# Tuning a minibinder against a DUF3224 protein

The target is a DUF3224 domain-containing protein from Bacillales. The site of interest is a stretch of beta strands and their connecting loops, and the binder is a 69-residue minibinder with two helices.

Target sequence: MTNSMQVKANFKLTKANEVIFSEIEGGTKLTQGCFTMEYSGGLHGEGVLQELKCYLPDGSATVYGLERITGCIEGKSGSLVLVHDGRYENGELTSHRKVMNGSGTGEWTGIFGEINFESGSADQFTITFDYYIE

Starting binder: SERAMLRAMIKQAKADFKQNKADKKAAMAEARKTKSPEEQDELLKAFHDKAIDGQPYIVQLQEMLMMAN

Structure prediction before any mutation:
């Protein structure tokens, strides 16, 4: 019964840095990554992401992070925080990103929403943001 | 192009990872017949080391693709 909205955007990474902060020989590697993103399309803006990964010997990695997006959606401006929960398998990312309750500012005050992202083998990296503002 | 080169590198890295898994399966099957438990553990660790080094490389290549124009 809410007036949910949907926008699509492309993104690219504008900075990427990842360092190992703990590892066990023959076991797992823990990394911390710092990334910035540029969004264009239905969401226009920038993201700053801090991300933790655990690389496993079976070829997967678990991914957790916090991203602050600052930008504009259909004439409304603000910021929000996404909680990332994802997984790499065979170099392909599947990621669920949920708006942290209470994180919206400006015209995004009261925003709720989520992104389900799959990198696949696509030439462009596209997100679909499903949201509503109370 | 940079994107085409990165895709080729990702393809090769994935193939190498898959080959390492196949090599592990074959080597461990033979080691069960011919090696002590301690030697089997050392062999398994070597294959796991190779796998855990290769996976971050694949992810790094994917991240580079996300940056490419």
């Amino acid at each position: 019964m809410t007036n949910s909205m949907q926008v699509k955007a492309n993104f690219k990474l504008t900075k990427a840095n990842e360092v190992i902060f703990s590892e066990i020989e023959g076991g797992t590697k823990l990394t911390q990554g710092c990334f910035t993103m540029e969004y264009s399309g239905g969401l226009h803006g920038e993201g700053v992401l801090q991300e933790l990964k655990c690389y496993l010997p079976d070829g997967s990695a678990t991914v957790y992070g916090l991203e602050r997006i600052t930008g504009c959606i259909e004439g409304k401006s603000g910021s929000l925080v996404l909680v990332h929960d994802g997984r790499y398998e065979n170099g392909e990312l599947t990621s669920h990103r949920k708006v942290m309750n209470g994180s919206g500012t400006g015209e995004w005050t009261g925003i709720f929403g989520e992104i389900n992202f799959e990198s696949g083998s696509a030439d462009q990296f596209t997100i679909t943001f499903d949201y509503y503002i109370e | 192009s940079e994107r085409a080169m990165l895709r080729a590198m990702i393809k090769q890295a994935k193939a190498d990872f898959k080959q390492n898994k196949a090599d592990k399966k074959a080597a461990m099957a033979e080691a069960r017949k011919t090696k002590s438990p301690e030697e089997q553990d050392e062999l398994l660790k070597a294959f796991h080391d190779k796998a855990i080094d290769g996976q971050p490389y694949i992810v790094q290549l994917q991240e580079m693709l996300m940056m490419a124009n």

Every structure and binding effect here is computed, not measured in a laboratory. A script picks the substitutions, always in the binder, and each variant is compared with its parent, the best design so far. The first parent is the starting binder, which has no reliable placement on the target.

## 1. D49R/E63V

On a budget that only covers improved binding, does D49R/E63V qualify?

Prediction: It doesn't; computed binding is flat.

Both substitutions lie in helix 2. R49 forms a salt bridge with target E25, and V63 rests against target F35. These plausible pairings bring no clear gain, so neither is kept.

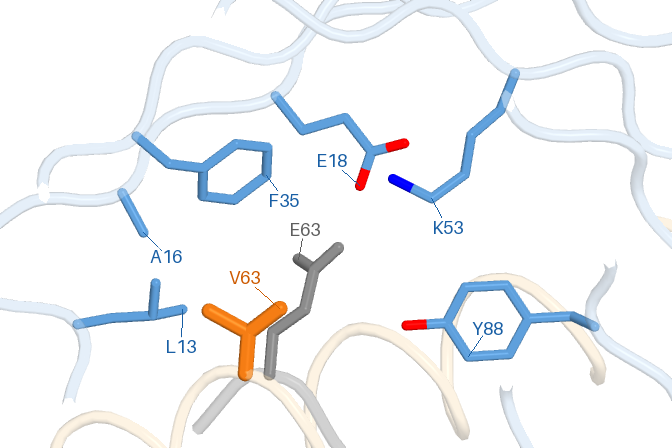
E63V, with the old side chain in gray, the new one in orange and target residues, including L13, F35 and K53, in blue. Each close-up shows one of several predicted models, with close polar atoms joined by dashes; only those that persist from model to model count as bonds in the text.

## 2. M67L

Is there any binding penalty from M67L?

Prediction: None is expected, and no bonus either.

Trading one hydrophobic side chain for another near the end of helix 2 leaves the binder's placement just as uncertain.

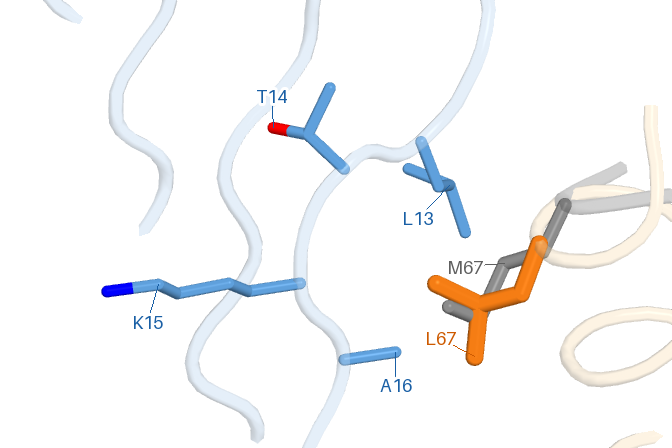
M67L beside target L13, T14, K15 and A16.

## 3. K45R

If the K45R variant were made, would it lose grip on the target?

Prediction: No, its modelled grip stays about the same.

Arginine preserves the positive charge at this helix 2 position. Neither version docks convincingly, so there are no contacts to compare.

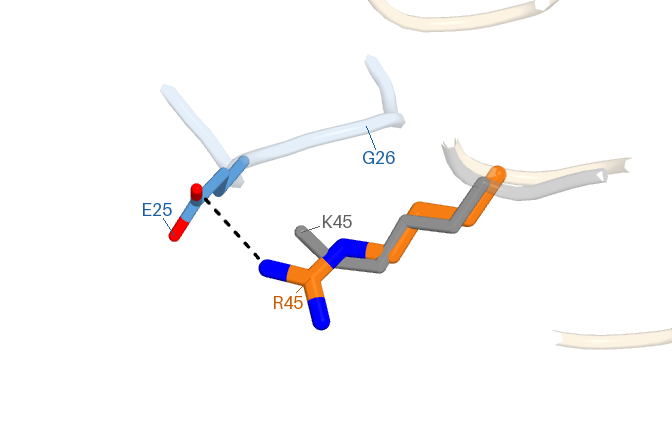
K45R with target E25 and G26.

## 4. R3N/E63Q

Does R3N/E63Q cost anything in binding?

Prediction: Yes, predicted binding drops.

Neutral amides replace a positive charge in helix 1 and a negative one in helix 2. Without a trustworthy pose before or after, the cause is unclear.

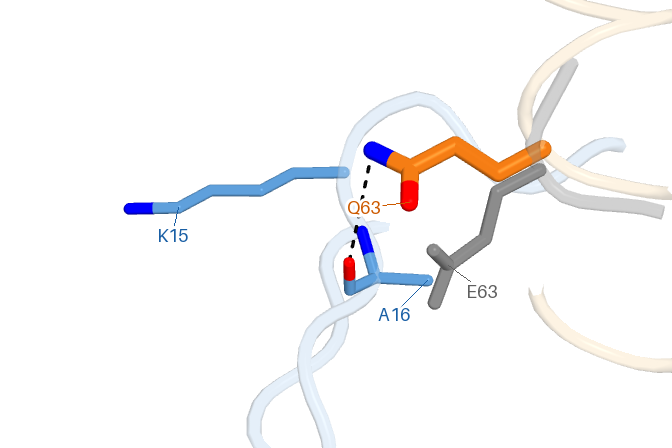
E63Q near target K15 and A16, with the old binder laid onto the new pose.

## 5. Q55D/Q62N

Does Q55D/Q62N make the complex less stable?

Prediction: Yes, the modelled association becomes less stable.

Two helix 2 side chains shorten, and one turns negative. The binder still has no settled position, so contacts cannot explain the decline. The starting design remains the parent.

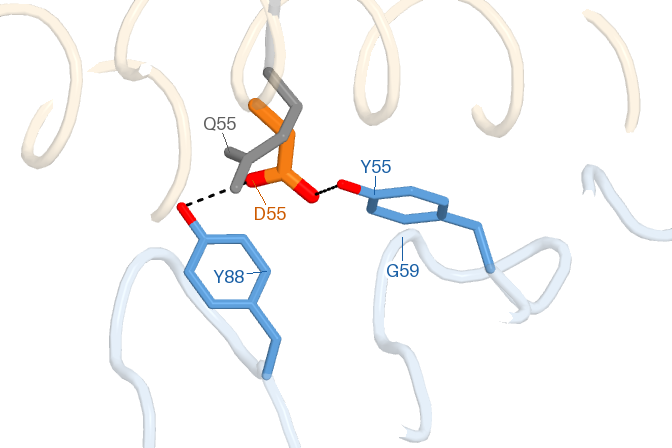
Q55D near target Y55, G59 and Y88, with the old binder laid onto the new pose.

## 6. I52T

Does I52T strengthen binding to the target?

Prediction: Yes, computed binding strengthens greatly.

The binder now takes up a defined position. T52, in helix 2, lies against target K29 and hydrogen-bonds to it through the binder's backbone. Threonine is smaller and more polar than isoleucine, which probably suits a spot beside a charged lysine. This variant becomes the parent.

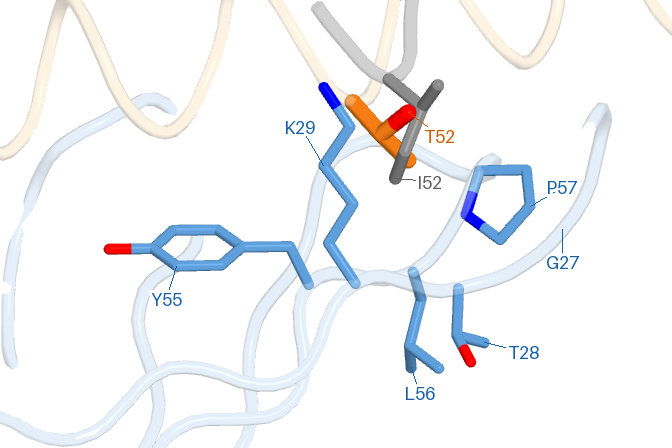
I52T among target K29, Y55, L56 and P57.

## 7. K45T

If only tighter binders are worth making, does K45T earn a place?

Prediction: It doesn't; expected binding is level.

Binder K45 touches target G26, and the shorter threonine touches both E25 and G26 in the same loop. Lysine's length and charge seem dispensable here, but the parent stays.

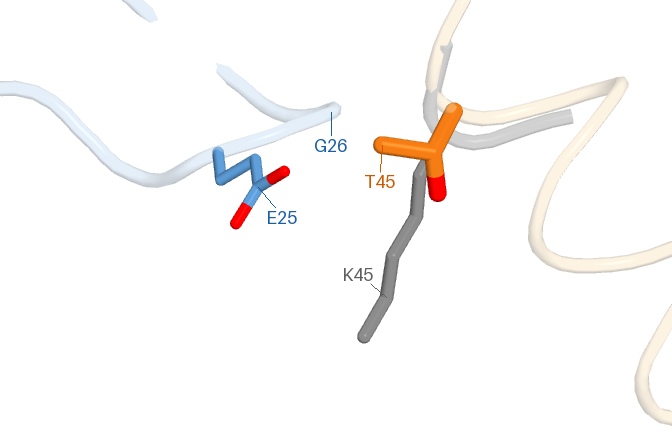
K45T next to target E25 and G26.

## 8. D49N

Does D49N carry a binding penalty?

Prediction: The model shows neither penalty nor bonus.

Binder D49 hydrogen-bonds to the backbone of target G26 while sitting near the similarly negative target E25. Asparagine keeps the bond and drops the charge. With no gain to show for it, that repulsion is probably minor.

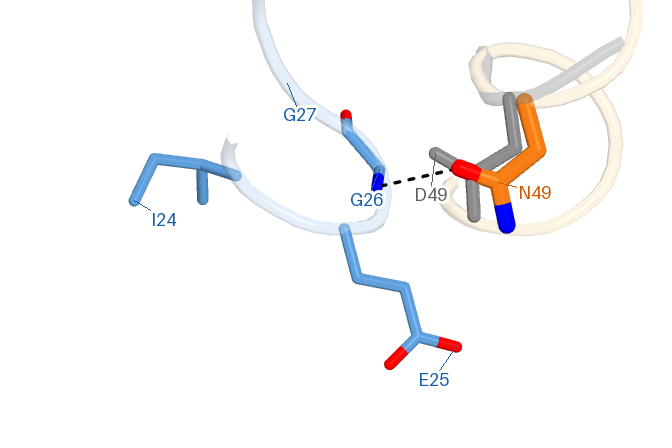
D49N alongside target I24, E25, G26 and G27.

## 9. H48R/E63S

Would a binder carrying H48R/E63S hold the target more loosely?

Prediction: No, its grip is predicted to tighten.

In helix 2, R48 keeps histidine's packing against target G26 and P57 but loses its hydrogen bond to the G26 backbone. The parent's E63 packs against target L13 and F35 and pairs with target K53, yet also sits near the target's acidic E18 and E51. Serine only grazes target L13, A16 and F35.

Elsewhere, binder T52 gains a hydrogen bond to target K29, while binder R3, K14 and Q55 lose polar links. Relief of repulsion at position 63 may help once the binder is docked, though this variant cannot separate the two substitutions. Both are carried forward.

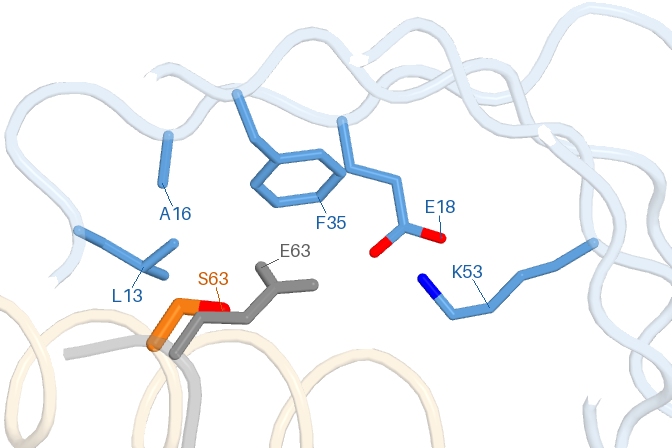
E63S with target L13, A16, E18, F35 and K53.

## 10. Q55M

Is any binding given up with Q55M?

Prediction: No, computed binding holds.

Methionine lies against target Y55 and G59, just as glutamine does. The two are similar in length, suggesting that reach matters more than polarity here. The parent keeps glutamine.

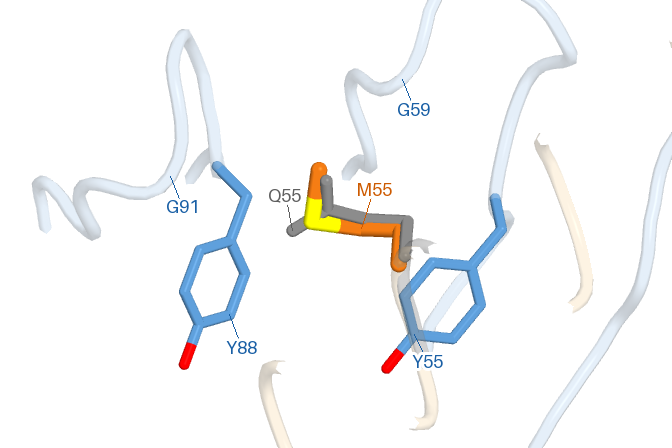
Q55M near target Y55, G59, Y88 and G91.

## 11. T52I

Does T52I destabilize the binder–target association?

Prediction: Yes, the modelled complex is far less stable.

Restoring isoleucine removes both the hydrogen bond and the packing with target K29. I52 instead meets target T28, Y55 and L56, and binder K45 loses touch with target G26. The new packing apparently cannot replace threonine's polar link, so T52 stays.

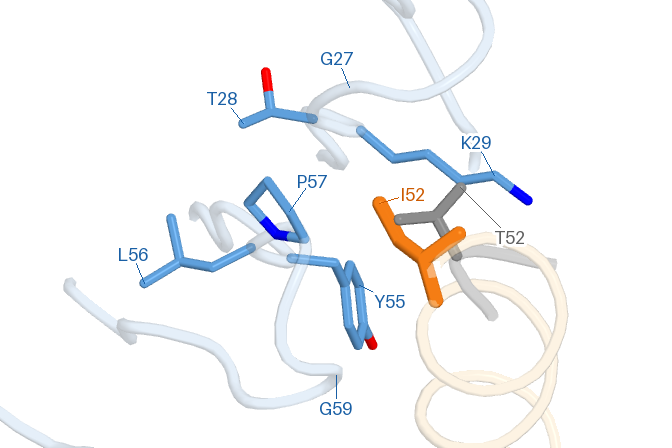
T52I among target T28, K29, Y55 and L56.

## 12. F17L/Q55I

Does F17L/Q55I make binding stronger?

Prediction: No, predicted binding gets much weaker.

In the parent, F17 from helix 1 and Q55 from helix 2 both lean on target G59, and Q55 also meets target Y55. The variant no longer docks reliably. Losing the aromatic ring, adding a branched side chain at position 55, or both could be responsible.

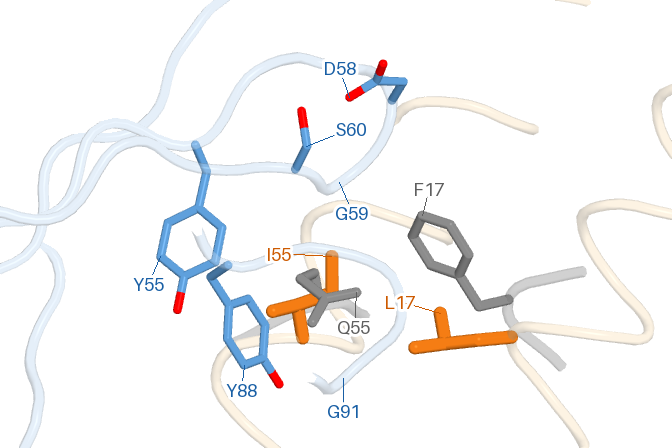
F17L/Q55I around target Y55, D58, G59 and S60.

## 13. L65M

With room in the budget only for gains in binding, does L65M make the cut?

Prediction: It doesn't; computed binding falls sharply.

L65, late in helix 2, only brushes target D123, yet with methionine the binder's placement becomes uncertain. So faint a contact does not explain so large a loss.

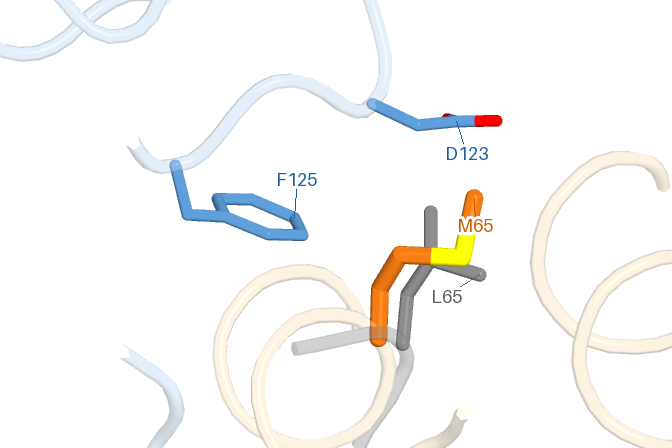
L65M beside target D123 and F125.

## 14. V59N/M66I

Any penalty to binding from V59N/M66I?

Prediction: Yes, a large one is expected.

On the parent's helix 2, V59 contacts target Y55 and Y88, while M66 nestles against target F11, L13 and F125. The variant has no dependable pose. Polar asparagine may suit the aromatic rings poorly, and isoleucine may lack methionine's flexible reach, but neither is tested alone.

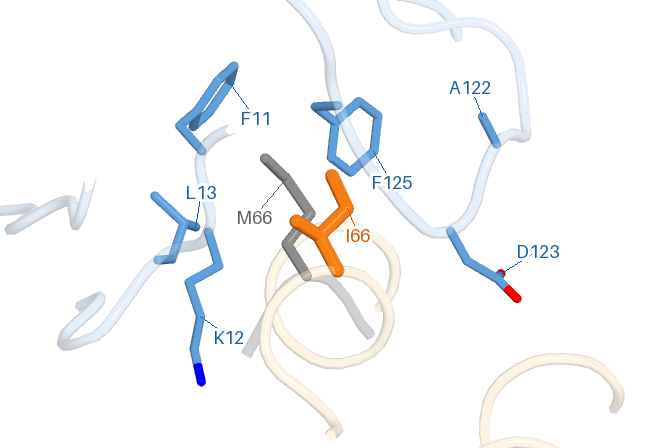
M66I near target F11, L13 and F125, with the variant laid onto the parent's pose.

## 15. P56M

Would P56M loosen the binder's hold?

Prediction: No, its modelled hold tightens.

Proline touches only target Y55, whereas methionine also reaches target I20, K29 and T31. The longer side chain likely fills this surface better, and removing proline may also steady helix 2.

Elsewhere, binder R7 gains a hydrogen bond to the backbone of target A122, binder K14 regains its salt bridge with target E92, and binder T52 meets target Y55. This variant is the new parent.

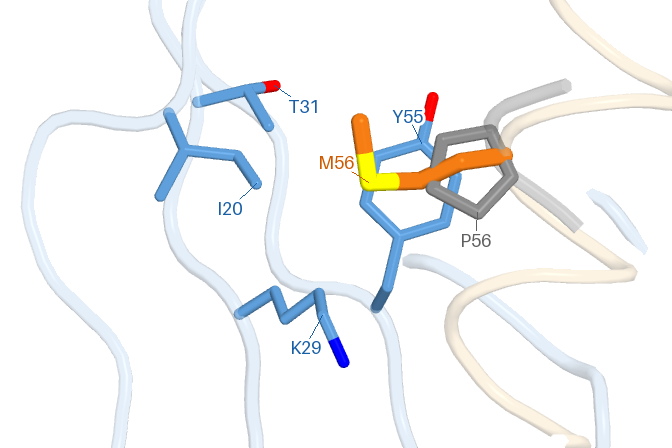
P56M with target I20, K29, T31 and Y55.

## 16. R48H

Does R48H come at a cost in binding?

Prediction: No cost; predicted binding holds.

Both residues sit against target G26 and P57, and histidine recovers its hydrogen bond to the G26 backbone. This neutral reversal suggests that E63S supplies the gain in variant 9, although the parent has since changed. R48 stays.

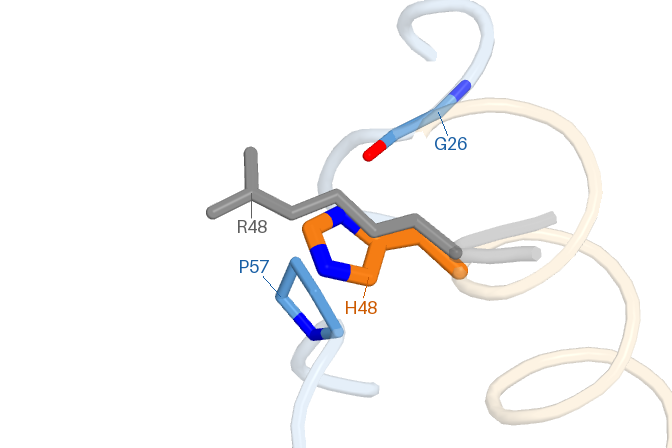
R48H next to target G26 and P57.

## 17. R7L

Is the association any less stable with R7L?

Prediction: No, computed stability is about the same.

R7, in helix 1, forms a salt bridge with target D123 and hydrogen-bonds to the backbone of target S121 and A122. Leucine makes no lasting contact, and binder N69 trades a hydrogen bond with target K12 for packing against target F125. Arginine's links may be worth little because water competes for them. The parent is unchanged.

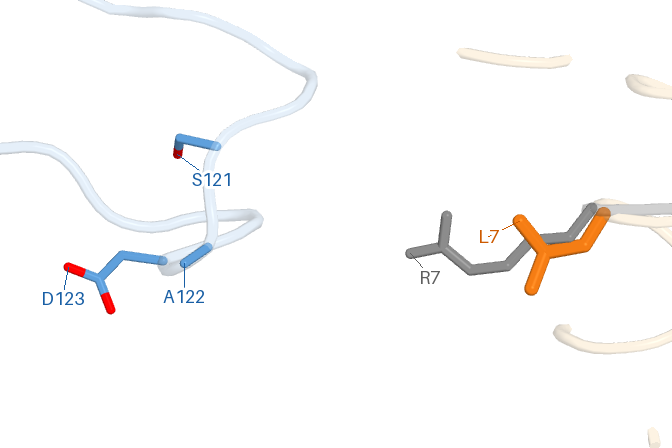
R7L near target S121, A122 and D123.

## 18. K14R/D49Y

Does K14R/D49Y strengthen the interaction?

Prediction: No, binding is expected to be far weaker.

In helix 1, K14 touches target G91 and forms a salt bridge with target E92. Arginine bonds to the G91 backbone and touches E92 without the bridge. At position 49, tyrosine gives up aspartate's hydrogen bond to target G26 and only skims target E23 and K29.

Binder E42 and K45 also lose their proximity to target E25, and binder T52 loses its hydrogen bond to target K29. That last loss echoes variant 11 and may matter most, but either substitution could cause it. Neither is kept.

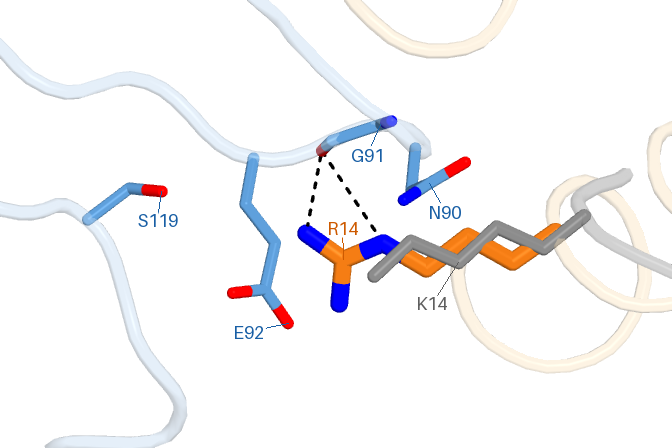
K14R with target N90, G91, E92 and S119.

## The final design

The best design is variant 15, which carries H48R/I52T/P56M/E63S. It is predicted to bind far better than the starting binder, with a confidently modelled interface.

Final binder: SERAMLRAMIKQAKADFKQNKADKKAAMAEARKTKSPEEQDELLKAFRDKATDGQMYIVQLQSMLMMAN

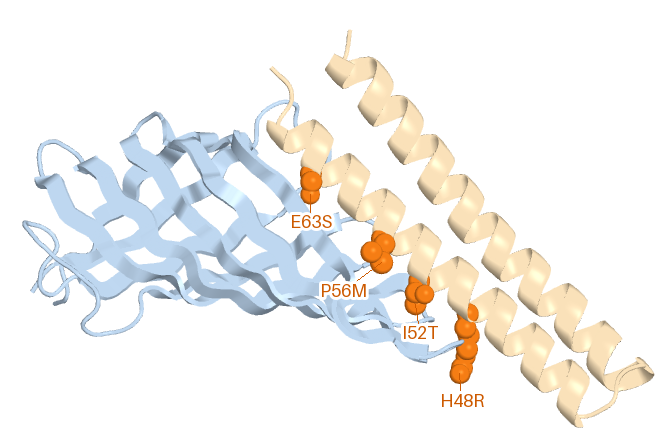
The whole final complex, with the target in pale blue, the binder in pale orange and the side chains that differ from the start as orange spheres.

## What this target wants from a binder

The predictions favor an interface carried mainly by helix 2. The clearest preference is at binder position 52, for a small, polar threonine that can hydrogen-bond to target K29. Position 56 favors a long, flexible hydrophobic side chain spanning target I20, K29, T31 and Y55. With T52 in place, a small neutral residue seems to suit position 63, near the target's acidic E18 and E51, though that evidence is indirect.

The models also favor keeping binder V59 and M66 against the target's aromatic residues, binder F17 and Q55 against target G59, and binder K14 paired with target E92. Support for these comes from double substitutions, so their individual importance is unresolved. L65 is worth retaining too, since even methionine brings a large predicted loss.

Binder positions 7, 45, 48, 49 and 55 each tolerate the single substitutions tried, so a visible contact is not necessarily an essential one. What the predictions most discourage is isoleucine at position 52, along with the pairs F17L/Q55I, V59N/M66I and K14R/D49Y, which either unsettle the pose or break the hydrogen bond between binder T52 and target K29.